# Side-chain swaps in a minibinder against molybdopterin adenylyltransferase

Target sequence: MNNTKIGIITVSDRSSRGERDDLSGPEIKKWSEKMNFTVVEEVIIPDEADVIKKTLIELSDKGIDLILTTGGTGFAPRDVTPEATRAVIEREAPGFAEVMRMRSLQITPHAMLSRAVSGIRKNTLIINLPGSPKGARENLEFIESAIPHAVKLLKNEVKDCAEEMKKTHA

Starting minibinder sequence: PRRYYVIIRVVDPDEPDPRDRRIYVYARPEGGGEEAVEAAEPVPATPEGLRRFRRLARRLAERQ

Predicted complex (target, then binder):
């Protein structure tokens, strides 16, 4: 109950080709350790909508509490992470993406170009982060205070459902 | 010329038992399709392990 399970998804054609290691994954993992979360999956995939959707579905189906993506949120032709994310979430949770853009705008006007999404599939919180290591770290810092509580609320939904089933079978 | 993207998935990287850690490596050709190559060696959750994983990904992306 005290240990949040997280999945880290790097969406990057270049990383999927081995051409350059994006340091964003390691920054997210470092942040996860600071938060005392357990990284249960690390995934590197290309900027392909079908692969992104399949990965998000698989991780949320396994009961991962938090999925953090990095990359694919800008204006490049192959930037499709927001569209893939919207296709699989069941409930929007836009506050995280809103705070990330609002706080990032105080650092750079380029933050208005972010198309990041945040939402919920089953009991998993999914948040898109910028592709750069600095951007990913800064945006996590902006929202980190709310993440443990958000995950706890989603876990309590699962617990409450299981408790109701026990009542009906007793 | 056919180029490939490499999909890498590391499951339970911090598990102490190597048999509970799995690395899956898939080759996906540009333009569609998906080929799967499962790596037999676990990738340790260390800076050195990450460097080996990057080299593997690059080699698979450049094969063919």
């Amino acid at each position: 109950m005290n240990n949040t399970k997280i999945g880290i998804i790097t969406v990057s054609d270049r990383s999927s080709r081995g051409e350059r290691d994006d340091l964003s994954g390691p920054e997210i993992k470092k942040w996860s350790e600071k938060m005392n979360f357990t990284v249960v999956e690390e995934v590197i995939i290309p900027d392909e909508a079908d692969v992104i959707k399949k990965t998000l579905i698989e991780l949320s189906d396994k009961g991962i509490d938090l999925i953090l993506t990095t990359g694919g949120t800008g204006f490049a032709p192959r930037d499709v992470t927001p569209e893939a994310t919207r296709a699989v979430i069941e409930r929007e949770a836009p506050g995280f993406a809103e705070v990330m853009r609002m706080r990032s705008l105080q650092i750079t006007p380029h933050a208005m170009l972010s198309r990041a999404v945040s939402g919920i599939r089953k009991n998993t919180l999914i948040i898109n982060l910028p592709g750069s290591p600095k951007g990913a770290r800064e945006n996590l810092e902006f929202i980190e205070s709310a993440i443990p509580h958000a995950v706890k609320l989603l876990k309590n939904e699962v617990k409450d459902c299981a408790e109701e089933m026990k009542k009906t079978h007793a | 010329p056919r180029r490939y993207y490499v999909i890498i998935r590391v499951v339970d990287p911090d598990e102490p038992d190597p048999r509970d850690r799995r690395i899956y490596v898939y080759a996906r050709p540009e333009g569609g399709g998906e080929e799967a190559v499962e790596a037999a060696e676990p990738v340790p959750a260390t800076p050195e392990g990450l460097r080996r994983f990057r080299r593997l990904a690059r080699r698979l992306a450049e094969r063919q």

The site centres on an exposed strand of the target, E41 to I45. The binder's first strand lies alongside it, with I8, V10 and the following loop residue D12 making backbone hydrogen bonds to target I44, E42 and V40. Nearby, binder Y5 rests against target D13, S16, R17 and P46, while the binder's helix reaches target R17, G18 and D21.

All structures and binding effects described here are computed, not measured. Each mutant is compared with the current lead, the best design up to that point. Residues belong to the binder unless identified as the target's.

## 1. Y5T, I8L and R9E

These swaps all fall in the first strand. Y5 packs around target R17 and P46, I8 pairs with and rests on target I44, and R9 forms salt bridges with target E41 and E58.

The mutant is predicted to impair binding and is set aside. It has no reliable pose. Shrinking the ring or placing an acid beside target glutamates could each be costly, but their effects cannot be separated.

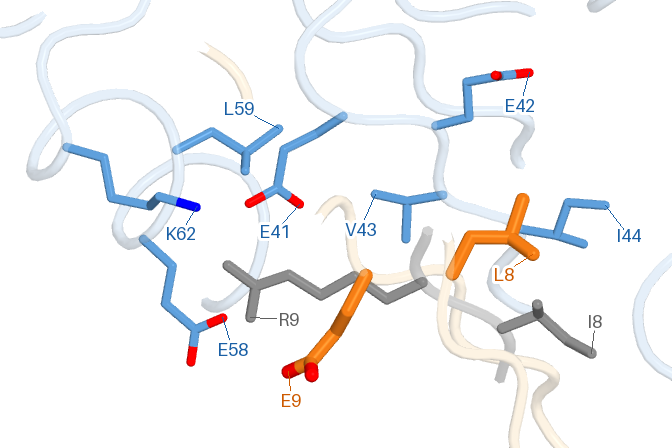
R9E and I8L on the earlier design's pose near target E41, I44 and E58, with old side chains gray, new ones orange and target residues blue. Here and below, any dashes link polar atoms that lie close in one sampled model; only those that persist from model to model count as bonds in the text.

## 2. Y5F

This swap removes the hydroxyl from Y5, whose side chain touches target D13, S16, R17 and P46.

The modelled interface improves, and the mutant becomes the current lead. F5 keeps those contacts and also packs against target E48. The ring probably supplies the useful packing, while the hydroxyl may have been shedding water without gaining a hydrogen bond in return.

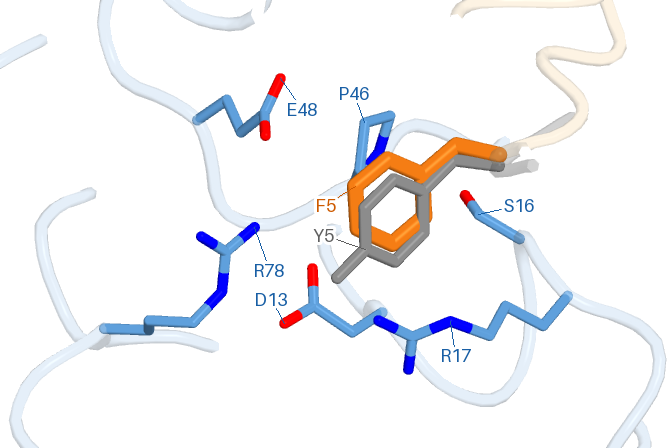
Y5F among target D13, S16, R17, P46 and E48.

## 3. V6Q

V6, in the first strand, hydrogen-bonds to target S16 through its backbone.

Glutamine is expected to reduce affinity sharply, so valine stays. The mutant cannot be placed with confidence. Valine's branched side chain favors an extended strand and may hold the backbone in position for these bonds.

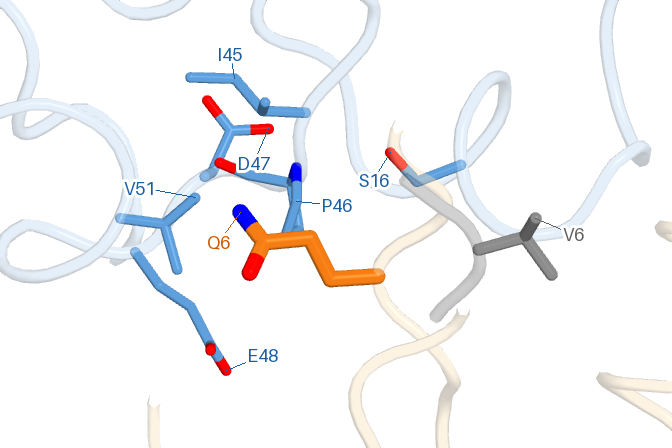
V6Q on the earlier design's pose, near target S16, I45 and P46.

## 4. R58H

From the helix, R58 hydrogen-bonds to the backbone of target G18.

The swap is predicted to diminish binding and is dropped. No dependable pose emerges, but histidine may simply be too short to reach that backbone.

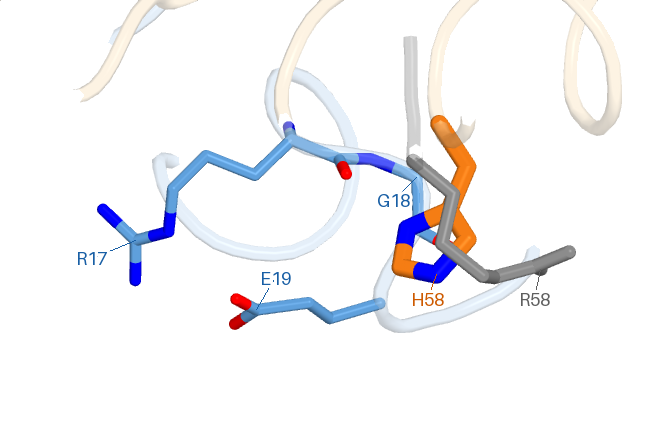
R58H beside target R17, G18 and E19.

## 5. V10R, A45P and P47R

V10 pairs its backbone with target E42. Neither A45, in a loop, nor P47, in the helix, steadily touches the target.

The combination is expected to hurt badly and is discarded. Its placement is uncertain, leaving no contacts to interpret. Disturbance of the paired strand or of the helix's beginning is plausible.

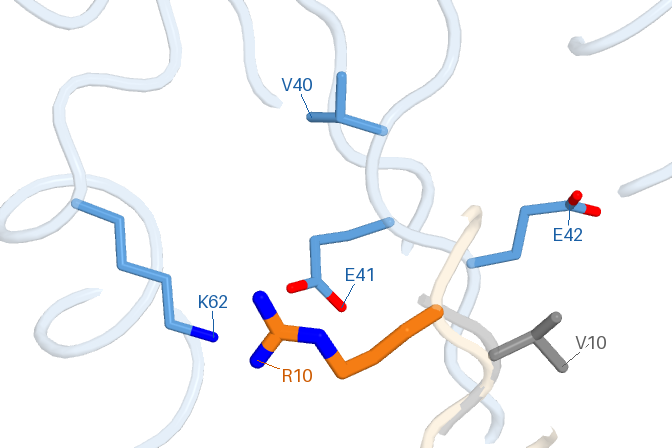
V10R near target V40, E41, E42 and K62.

## 6. F5H, I7L and D12F

F5 occupies the patch around target R17 and P46, I7 packs against target I45 and P46, and D12 makes a backbone bond to target V40.

Binding is predicted to be severely impaired, and the current lead stands. The model finds no convincing arrangement. A more polar ring, altered branching and a bulky loop residue arrive together, so none can be singled out.

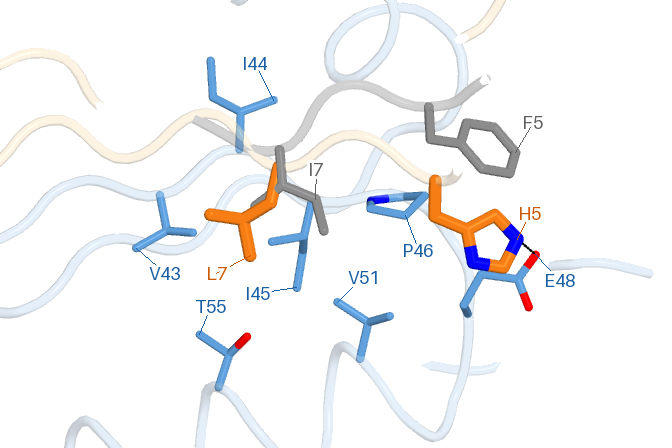
F5H and I7L near target I45, P46, E48 and V51.

## 7. D14S and G32T

Both swaps are in loops. D14 forms a salt bridge with target K29 but also lies near the like-charged target E33; G32 has no steady contact.

The pair is predicted to boost binding and enters the current lead. Neither new residue steadily touches the target, and P13 loses its packing on target V39, V40 and E42. The contacts do not explain the gain, although relief of charge repulsion or a stiffer loop might contribute.

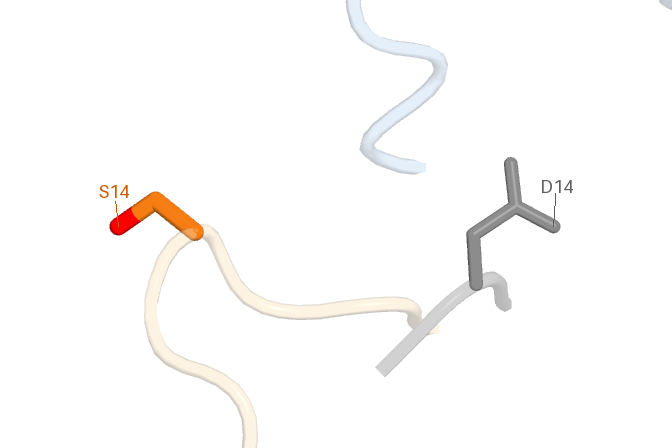
D14S with the old binder laid onto the new pose, where no target residue is close enough to be drawn.

## 8. V10R, A39L and P47R

Of these positions, only V10 engages the target, through its backbone bond to target E42. A39 lies in a loop and P47 in the helix.

This mutant is expected to reduce affinity and is not kept. R10 retains the backbone bond and adds packing and a salt bridge with target E42, but it approaches the positive target K29. V6 also loses a hydrogen bond to target S16. These costs may outweigh the new ion pair, though the other swaps could share the blame.

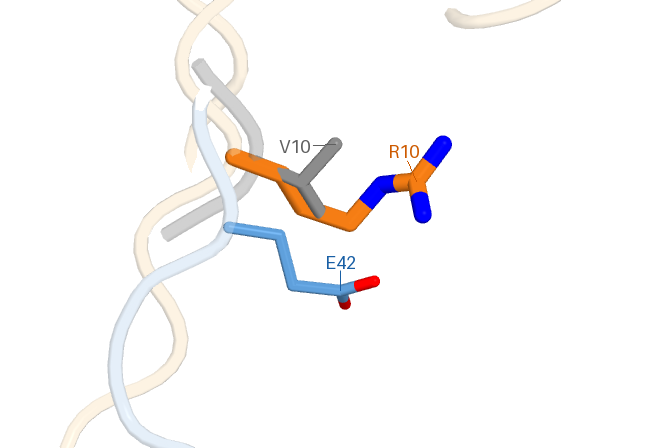
V10R beside target E42.

## 9. R9K, D12N and I23A

R9 forms a salt bridge with target E41 and packs on target V43, close to the like-charged target K62. D12 bonds to and touches target V40. I23, in the second strand, makes no steady contact.

The modelled interface improves greatly, and all three swaps are carried forward. K9 packs on target E41 and V43 without the salt bridge, and N12 keeps the backbone bond. P13 regains target V39 and V40 and hydrogen-bonds through its backbone to target K29. Removing an acid near the target's acidic strand may help this loop settle, but no single swap can be credited.

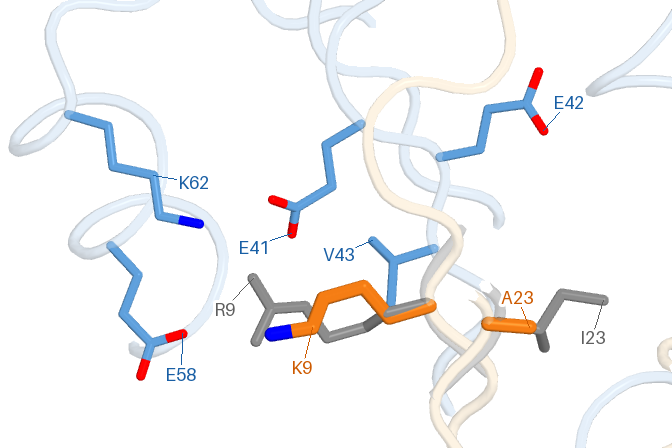
R9K and I23A, with target E41, V43, E58 and K62.

## 10. F5V and V10I

F5 spans target D13, S16, R17, P46 and E48, while V10 pairs with target E42.

A large loss of affinity is expected, so neither swap survives. V5 reaches only target P46; V6 loses its bonds to target S16, and I7 no longer packs on target P46. I10 keeps its pairing and adds packing on target E42. Because the losses cluster around position 5, the missing ring is the likelier cause.

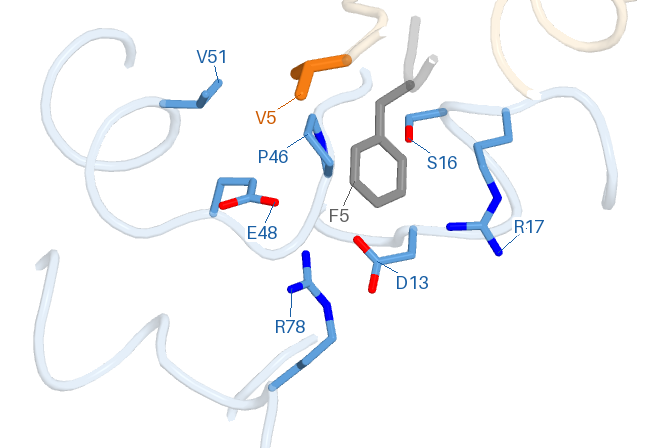
F5V amid target D13, S16, R17, P46 and E48.

## 11. V10R

Here arginine alone replaces V10, the backbone partner of target E42.

The swap is predicted to diminish binding greatly and is rejected. No trustworthy pose results. Arginine is therefore unfavorable by itself in this design, perhaps because it supports the strand less well than valine and brings positive charge toward target K29.

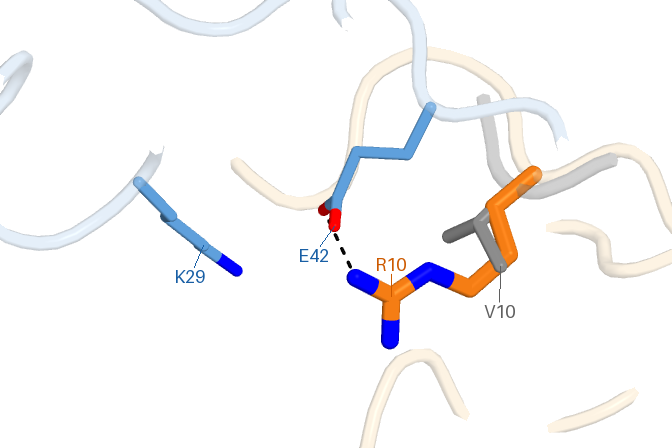
V10R with target K29 and E42.

## 12. N12M

N12, just beyond the first strand, makes a backbone bond to target V40.

With methionine the modelled interface deteriorates markedly, and asparagine is retained. M12 keeps the bond and packs on target V40 and E42, but P13 loses its hold on target K29, V39 and V40. The longer, hydrophobic side chain seems to gain its contacts at the neighboring proline's expense.

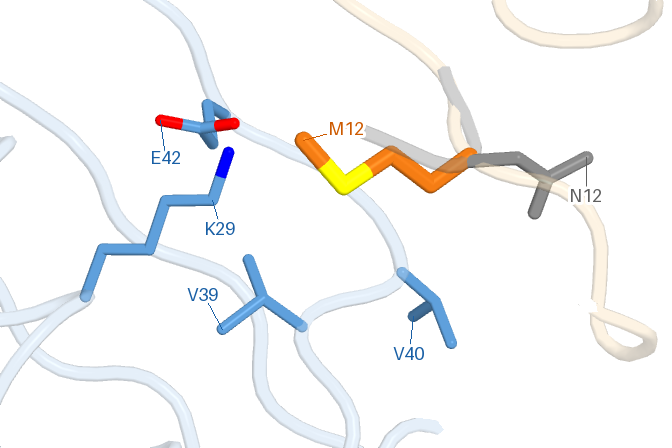
N12M near target K29, V39, V40 and E42.

## 13. V10R, E41P and P47R

V10 again starts out paired with target E42. The binder's own E41, in a loop, and P47 have no steady target contacts.

These swaps are expected to hurt considerably and are left behind. R10 forms a salt bridge with target E42, but the helix loses the R54 bridge to target D21 and the packing of A57 and R58 on target R17 and G18. The helix may have shifted, although V10R was already unfavorable alone.

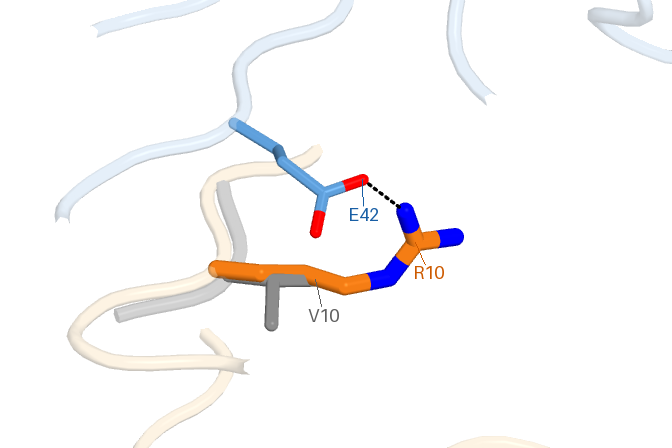
V10R next to target E42.

## 14. G33Y

G33 lies in a loop that only grazes target D50.

Tyrosine is predicted to impair binding severely, so glycine remains. The complex has no well-defined pose. The loop may need glycine's backbone freedom, or may lack room for a ring.

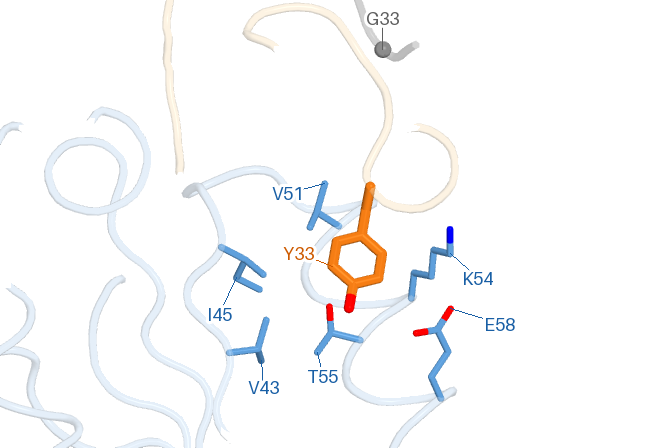
G33Y on the earlier design's pose, near target V51, K54, T55 and E58.

## 15. K9S, R28K and R54Y

K9 packs on target E41 and V43. R28, in the second strand, bridges to target E48 and D50 and touches target V51. R54, in the helix, bridges to target D21.

The modelled interface deteriorates substantially, and the current lead is unchanged. K28 preserves arginine's contacts, and S9 hydrogen-bonds to target E41 while still touching target V43. Y54, however, loses the salt bridge and merely brushes target I44, and A57 and R58 lose their packing. A loosened helix is a plausible cause, though R54Y is not tested alone.

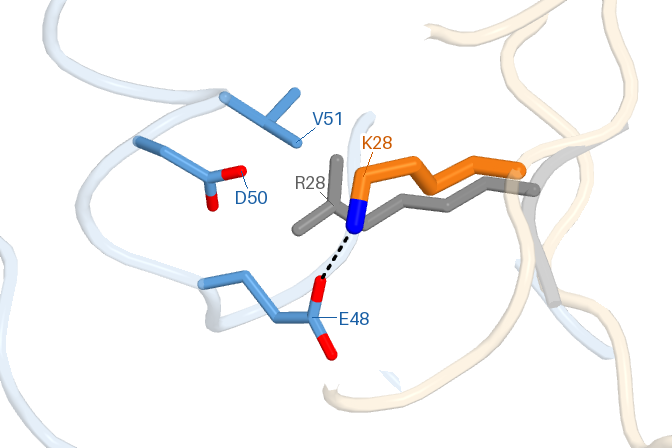
R28K with target E48, D50 and V51.

## 16. S14W

The loop residue S14 makes only glancing contact with target K29 and V39.

Tryptophan is expected to reduce affinity strongly and is not adopted. W14 packs on target K5 and V40, while P13 loses its contacts with target K29, V39 and V40. As with N12M, added bulk appears to pull the proline out of place.

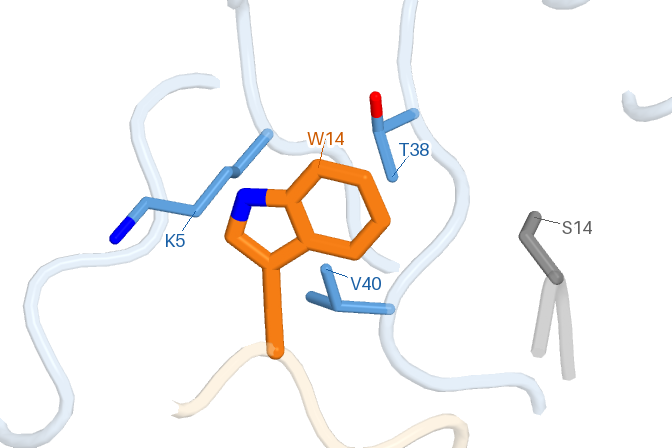
S14W with the old binder laid onto the new pose, near target K5, T38 and V40.

## 17. I8V

I8 pairs its backbone with target I44 in the middle of the first strand. Valine is shorter by one carbon.

The swap is predicted to diminish binding steeply, so isoleucine stays. The pairing survives, but P13 loses its bond to target K29, R54 its bridge to target D21, and A57 its packing on target R17. Local contacts do not explain this; isoleucine may support the packing that positions the loop and helix.

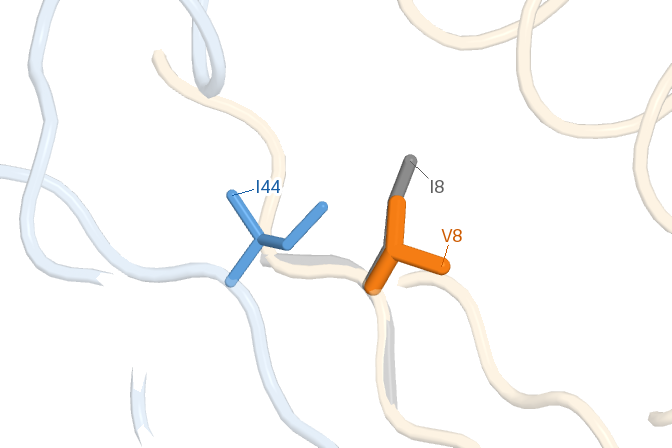
I8V opposite target I44.

## The resulting design

The best design overall is mutant 9, which carries Y5F, R9K, D12N, D14S, I23A and G32T. It is predicted to bind far better than the starting design, and its interface is modelled with confidence.

Final sequence: PRRYFVIIKVVNPSEPDPRDRRAYVYARPEGTGEEAVEAAEPVPATPEGLRRFRRLARRLAERQ

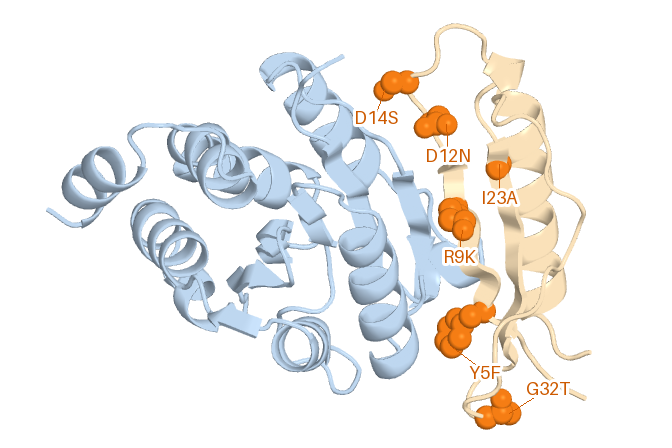
The whole final complex, with the target pale blue, the binder pale orange and side chains that differ from the start as orange spheres.

## What the target asks of a binder

The predictions favor a strand whose backbone pairs with target S16, I44 and E42, continuing to target V40 through position 12. Along it they favor phenylalanine at 5, filling the patch around target R17 and P46, and the branched hydrophobic residues V6, I7, I8 and V10. Lysine suits position 9, though it was introduced only alongside other swaps.

In the following loop, small polar residues at 12 and 14 are favored, probably because they let P13 settle against target K29, V39 and V40. At the edges, the preferred design keeps a positive residue at 28 facing target E48 and D50, R54 facing target D21, and R58 against target R17 and G18.

The predictions argue against glutamine at 6, trimming I8, arginine at 10, histidine at 58, and bulky hydrophobic residues at 12, 14 or 33. An added salt bridge or packing contact is not expected to help when it comes at the cost of the existing strand, loop or helix contacts.